# Tuning a minibinder against a fungal GST domain

The target is a GST N-terminal domain-containing protein from Agaricales.

Target sequence: MTQVIDFYDIPCKNEGVYWNPNTMKTRYTLNYKGLAFRTIWVEYPDIEATCRKLGVLPTSTKPDGSPLYTFPVIHDPNTGVSISESLHIAEYLDKTYPDTPRVIAPGTRALQAAFIDTLMSSKVTTLFQFLMPKAAYSFNKRSEDYFTRTRQEFFGVSIEDMYPRGEKVEEAFKKVEADFGVINGWLKEESEFIMGDKVSFADFALGGVLKVSKTLFGEDSLEWKRIAEWHNGRWGRFAKSLEKYEQIA

Starting binder: GLLERVKKLIRKMMPFGEDNLDPEDAAKFKAELAKIYKEVEESEDDSDDDDDKRKIAARIYRKLFKLVRKLAKNTGNYSLTFFFFFLLFNFLS

The two are predicted to dock like this:
């Protein structure tokens, strides 16, 4: 019984463009496991209603105590399960489809979760100052307006004012290089992936960061070409190695 | 609970300042966080129910939000604001 899994993601205005580093972790997982799926595109303002209709748990709590609902989300018609949160989704898929390649090897969950937390909370913060306004402009109008409003409310400045200016541009980009340098320093020269020779869920988190960078700066941009060449070309090779796991359906 | 999540957030914010702010700004940021952390501890000792805890958490989040926005505006460095955002929402979605 191999019904198609429903995978919920956020569309961009340009057809075939997608980059969200959170939902990419699930897209990479589904593709790597060879599981049949289809993408259901949902605009940002409709995410909470979609999650509530599916009956998935909130992923966090907003500052006012109310629930926060986020993508990625899947619905698996083979089991009737609807589930949110990319690590929980990966664990569900490893358990439910044991004949597929595992993405979270036994005994490694905590280490992979810690790596992803460090990556997302402290190694990409400067990078996302460059990417935030580009992200806003990548969406359809409804999602652009929602994204811009909610992020400006949180940051207290316009989306464009977050982007580094003047001498700050190169200073910030050097910080991005240094942050990727810390990650590079954790890996042996010969290791292709975070866990060594085999790709794992943590690689999909890093792949998502590289995907958003490549997509929003543009493959031919000076910014992406610099990132891809850093640390003896590691990030370009890493991003290339994951491209086969980026299918839409 | 809510107050434990707030304390955990503040504990994660402290080392981030050392790594991402100039020393003078990092010292001021840590001093302000320590004051807010102490306020959470004192309020936790006095709180009896979940409604009180929600009001305390909301007040503390407003203080943290103002602190983070002020430092970002004064320094032009929004890394701390993005750090705070990611800690609250886990990811961009």

Every structure and outcome here reflects a model's prediction of the interface rather than a laboratory measurement.

## 1. What does Phe83His + Leu92Tyr do?

The pair is computed to be about neutral, so the starting binder remains the reference, the design to beat. In binder helix 4, His83 keeps the contact with target Ser121 and adds a hydrogen bond to its backbone. In the binder's tail, Tyr92 reaches beyond target Pro21 to Phe128 and Phe147. These extra contacts bring no clear benefit.

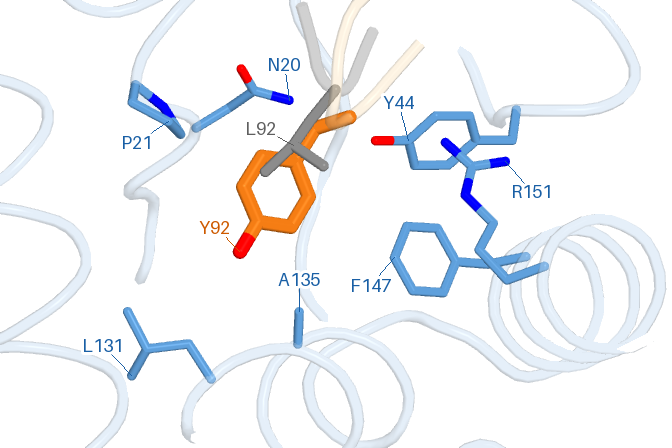
Leu92Tyr, with the old side chain gray, the new one orange, and target residues including Pro21, Tyr44 and Phe147 blue. Only one of the repeated predictions is pictured each time, with dashes for its possible hydrogen bonds; the text counts only contacts that most of the models share.

## 2. How does Phe16Leu + Tyr78Trp fare?

This candidate is computed to be unfavorable. In the reference, binder Phe16 lies against target Ser122 and Thr125, while binder Tyr78 nestles among target Gln129, Val157 and Met162. The candidate cannot be placed reliably on the target, and either substitution could be responsible.

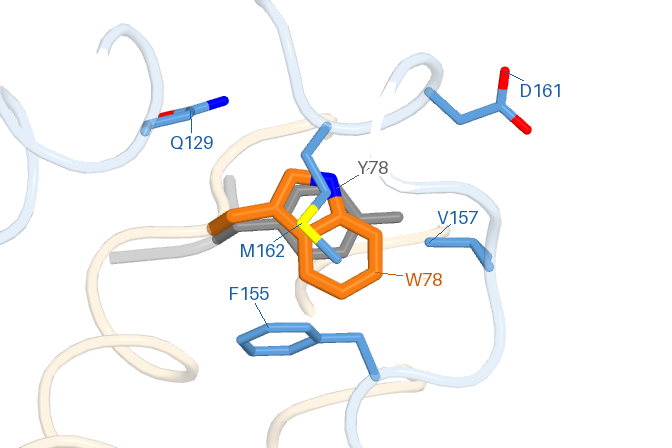
Tyr78Trp beside target Gln129, Val157 and Met162.

## 3. What comes of Phe82Ile + Phe91Leu?

Together they are computed to be favorable, and the candidate becomes the reference. In helix 4, Ile82 still meets target Thr125, Phe128, Gln129 and Met162, but gives up Met132 and Phe155. In the tail, Phe91 only grazes target Asn22, whereas Leu91 rests on target Phe128. Branched aliphatic side chains may fit better around that ring, though neither substitution is tested alone.

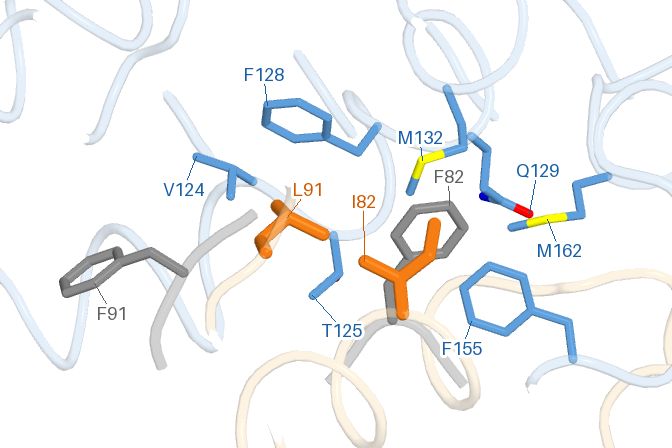
Phe82Ile + Phe91Leu with target Thr125, Phe128, Gln129 and Met162.

## 4. Does Leu92Val matter?

It is computed to make little difference and is not kept. The reference's Leu92 touches target Trp19, Pro21, Phe128 and Phe147, and its backbone hydrogen-bonds to target Tyr44. The smaller Val92 sits by target Met120 and Ser121 instead, suggesting that the tail has comparable alternative resting places.

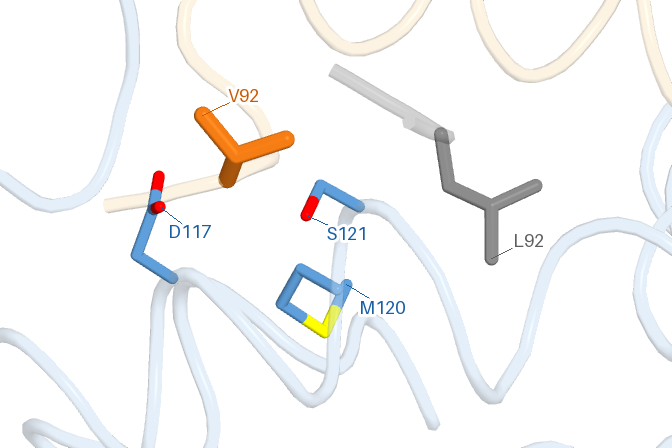
Leu92Val near target Asp117, Met120 and Ser121, with the old binder overlaid on the new pose.

## 5. What about Tyr61Trp + Tyr78Gln + Ser79Gln?

The combination is computed to be strongly unfavorable. In the reference, binder Tyr61 in helix 3 meets target Pro63, and binder Ser79 meets target Thr125. The candidate has no dependable placement to inspect. Replacing Tyr78 with polar glutamine plausibly sacrifices hydrophobic packing against target Val157 and Met162, but the other substitutions may also contribute.

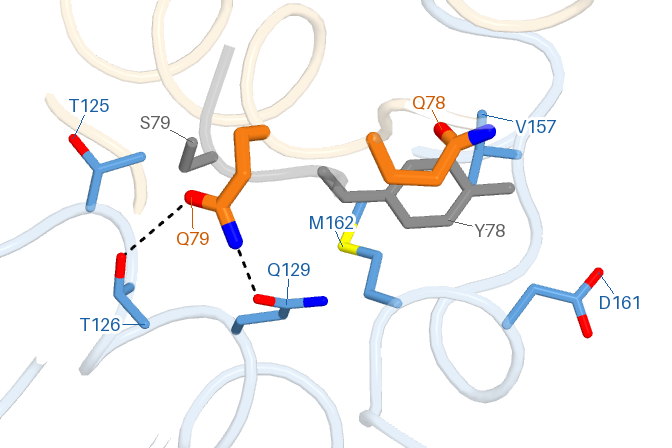
Tyr78Gln + Ser79Gln with target Thr125, Gln129, Val157 and Met162.

## 6. Where does Asn20Asp + Ile82Asn lead?

It leads to a design computed to be strongly unfavorable, whose position on the target is uncertain. Asp20 adds a charge where binder Asn20 hydrogen-bonds to target Lys175. Asn82 puts an amide where isoleucine meets target Phe128 and Met162. Burying that polar group seems the likelier problem, although the pair does not isolate it.

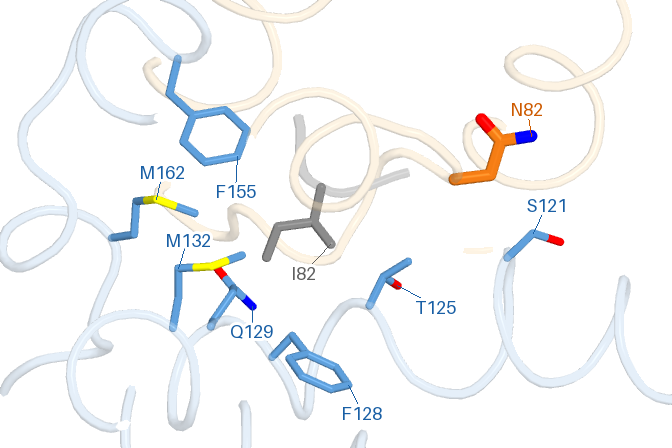
Ile82Asn near target Thr125, Phe128 and Met162, with the candidate overlaid on the earlier pose.

## 7. How does Ile82Ala compare?

Alanine is computed to be unfavorable, so Ile82 stays. Ala82 retains target Phe128 but no longer reaches Thr125, Gln129 or Met162, and contacts elsewhere shift. A methyl group is probably too small to fill this largely hydrophobic site.

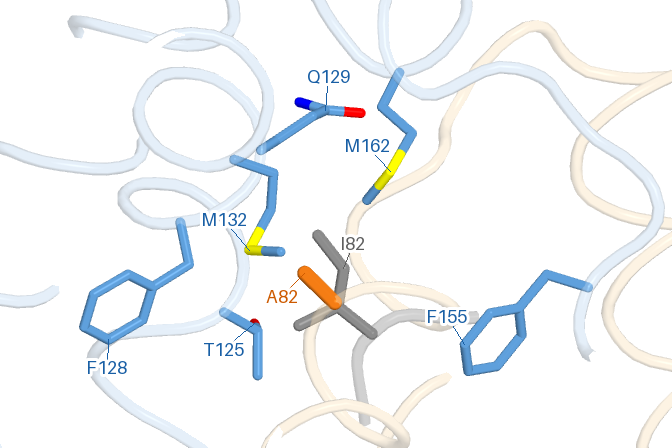
Ile82Ala among target Thr125, Phe128, Gln129 and Met162.

## 8. What happens with Tyr78Trp + Ser79Asn + Phe85Leu?

These helix 4 substitutions are computed to be strongly unfavorable, and no trustworthy arrangement of the complex emerges. Besides altering positions 78 and 79, the candidate removes the Phe85 ring that lies against target Arg151, Phe154 and Phe155. Every candidate replacing binder Tyr78 so far fares poorly, though always alongside other substitutions.

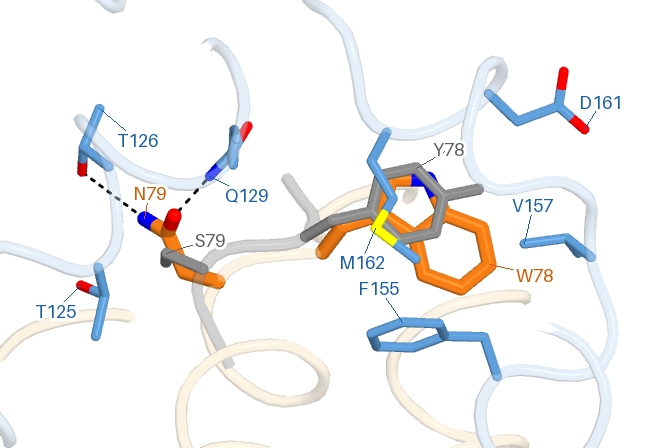
Tyr78Trp + Ser79Asn beside target Thr125, Gln129, Val157 and Met162.

## 9. What is the effect of Phe83Trp + Asn90Lys + Leu91Ile?

The effect is computed to be unfavorable. Binder Trp83 keeps its neighbors and adds a hydrogen bond to the backbone of target Ser121, while binder Ile91 stays on target Phe128. Lys90, however, loses asparagine's hydrogen bond to target Asn22 and merely brushes target Glu85. That loss may contribute.

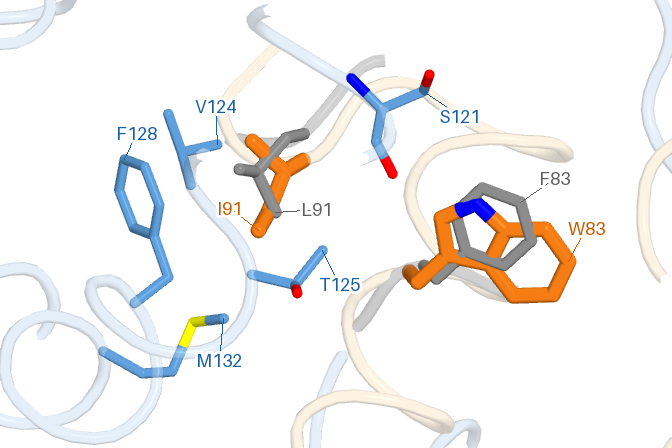
Phe83Trp + Leu91Ile with target Ser121, Thr125 and Phe128.

## 10. How does Leu92His turn out?

This single substitution is computed to be favorable and joins the reference. Position 92 leaves the patch around target Trp19 and Phe147 to lie against Ile116 and Asp117, hydrogen-bonding to the latter. Binder Leu91 gains target Met120, and binder Ser93 pairs its backbone with that of target Ser86. Val92 visits a nearby surface without benefit, so histidine's ability to donate a side-chain hydrogen bond may be what settles the tail.

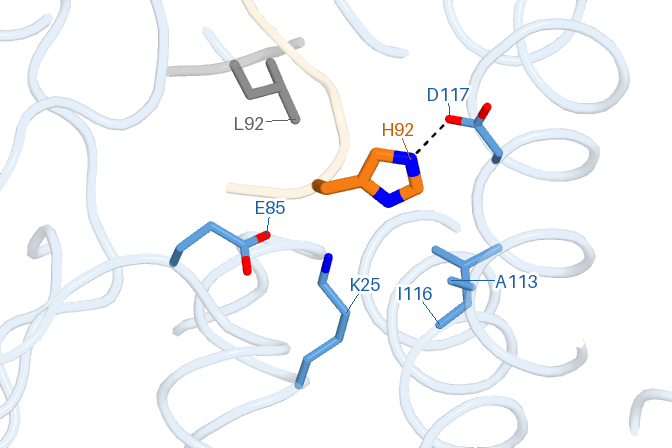
Leu92His near target Ala113, Ile116 and Asp117, with the old binder overlaid on the new pose.

## 11. What does Arg62Met + Phe85Tyr bring?

The pair is computed to be unfavorable. Binder position 62 has no consistent target partner either way. Tyr85 hydrogen-bonds to target Arg151 and gains Met132 but loses Phe154, while binder Arg69 loses its hydrogen bonds to the backbone of target Glu153 and Phe154. The new bond may not repay those losses.

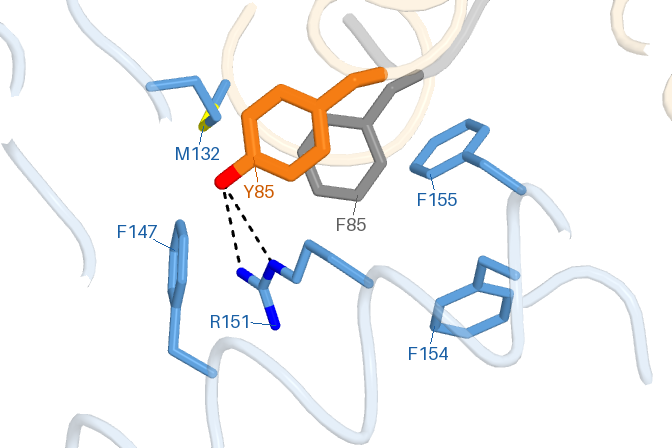
Phe85Tyr beside target Met132, Arg151, Phe154 and Phe155.

## 12. And Arg62Met + Phe83Leu + Phe89Gln?

This candidate is computed to be favorable, and all three substitutions carry forward. Met62 still lacks a regular partner, and Leu83 preserves the contacts with target Ser121 and Thr125. Gln89 exchanges packing against target Leu68 and Phe154 for glancing contact with Thr59, Ser60, Leu68 and Thr70.

The gains appear elsewhere: binder Phe86 meets target Met120, binder His92 reaches target Ala113, and the backbone of binder Leu88 hydrogen-bonds to target Ser60. Removing bulky rings may let these neighbors settle, but no single substitution can be credited.

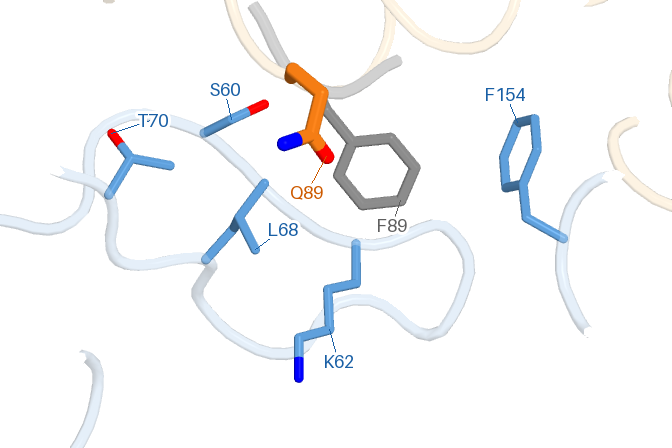
Phe89Gln with target Ser60, Leu68, Thr70 and Phe154.

## 13. How does Phe65Leu + Ser79Asn + Thr81Ile perform?

It is computed to be strongly unfavorable. Binder Asn79 adds hydrogen bonds to target Thr126 and Gln129, and binder Ile81 gains target Phe154. Meanwhile, binder Leu65 loses target Pro63, and hydrogen bonds vanish from binder Arg5 to target Ser60 and Thr61, and from binder Thr75 to target Lys168. These mixed changes do not readily explain so large a setback.

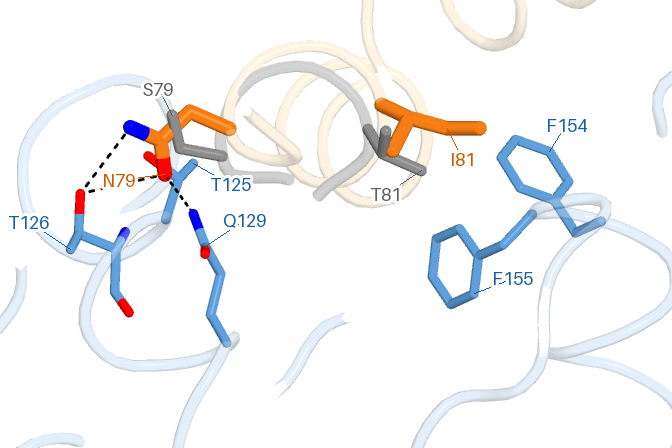
Ser79Asn + Thr81Ile beside target Thr126, Gln129, Phe154 and Phe155.

## 14. What does Phe85Tyr do alone?

On its own, it is computed to be unfavorable. The ring keeps target Met132, Arg151, Phe154 and Phe155 as neighbors and gains a hydrogen bond to Arg151. Yet binder Arg5 and Asn90 lose bonds to the target backbone at Thr61 and Thr59, and binder Leu88 leaves target Pro63. Accommodating the hydroxyl may nudge the binder away from that stretch.

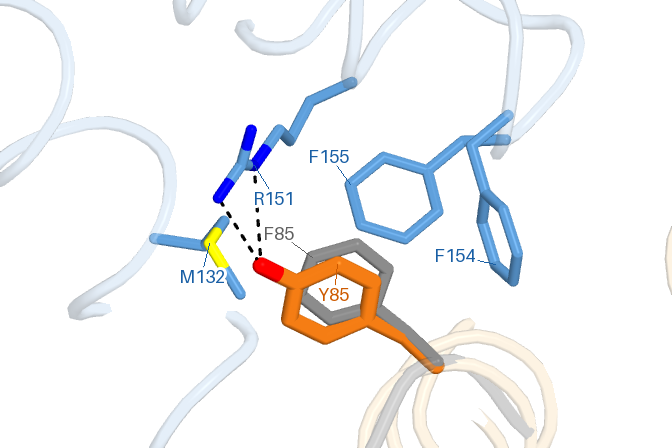
Phe85Tyr among target Met132, Arg151, Phe154 and Phe155.

## 15. What follows from Phe85Tyr + Leu88Met?

The result is computed to be roughly neutral, leaving the reference unchanged. Tyr85 again hydrogen-bonds to target Arg151, and Met88 keeps leucine's contacts with target Ser60, Pro63 and Phe154. Comparison with the previous candidate suggests that flexible methionine offsets tyrosine's cost, perhaps helped by a new hydrogen bond from binder Leu91's backbone to target Ser60.

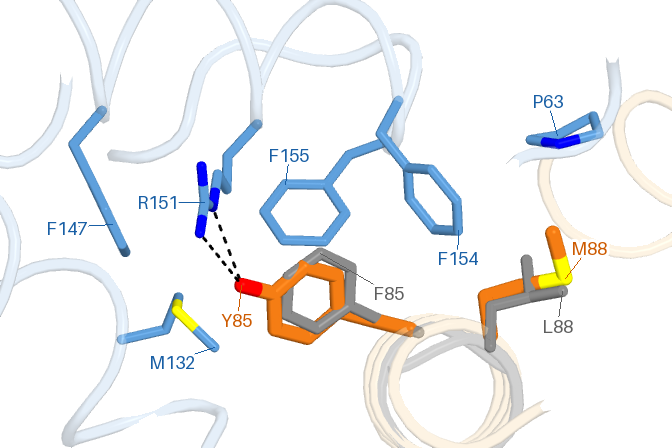
Phe85Tyr + Leu88Met with target Pro63, Arg151, Phe154 and Phe155.

## 16. How does Leu83Tyr + Leu91Tyr fare?

The two tyrosines are computed to be unfavorable together. Tyr83 stays against target Ser121 and Thr125, but Tyr91 loses leucine's contacts with target Asp117 and Met120 and finds no lasting replacement. Binder Phe86 also leaves target Met120, and binder Arg5 loses its hydrogen bonds. The larger ring may fit poorly at position 91.

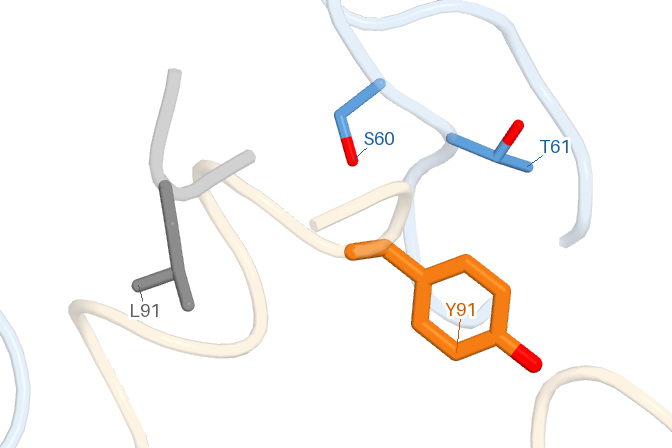
Leu91Tyr with target Ser60 and Thr61, the old binder overlaid on the new pose.

## What this target wants

Candidate 12 is the best overall and is computed to be far more favorable than the start. It carries Arg62Met + Phe82Ile + Phe83Leu + Phe89Gln + Phe91Leu + Leu92His, and its interface is predicted with confidence.

Final binder: GLLERVKKLIRKMMPFGEDNLDPEDAAKFKAELAKIYKEVEESEDDSDDDDDKRKIAARIYMKLFKLVRKLAKNTGNYSLTILFFFLLQNLHS

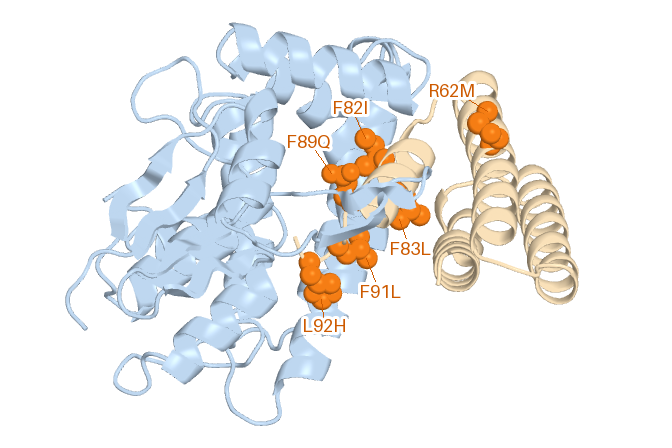
The final complex, with the target pale blue, the binder pale orange, and side chains that differ from the start as orange spheres.

The predictions favor a hydrophobic face on binder helix 4: Tyr78 against target Val157 and Met162, a medium-sized branched side chain at 82 against target Phe128, and phenylalanine at 85 against target Phe154 and Phe155. Leucines at binder positions 83 and 91 and glutamine at 89 are favored in the combinations tested. Polar contacts frame this core, notably binder His92 beside target Asp117, and binder Arg5 and Arg69 bonded to the target backbone.

The predictions disfavor alanine at 82 and tyrosine alone at 85. Less certainly, because the substitutions come in groups, they argue against a polar residue at 82, a bulky ring at 91, replacing Tyr78 or enlarging Ser79. They also give little reason to add a local hydrogen bond at the expense of contacts elsewhere.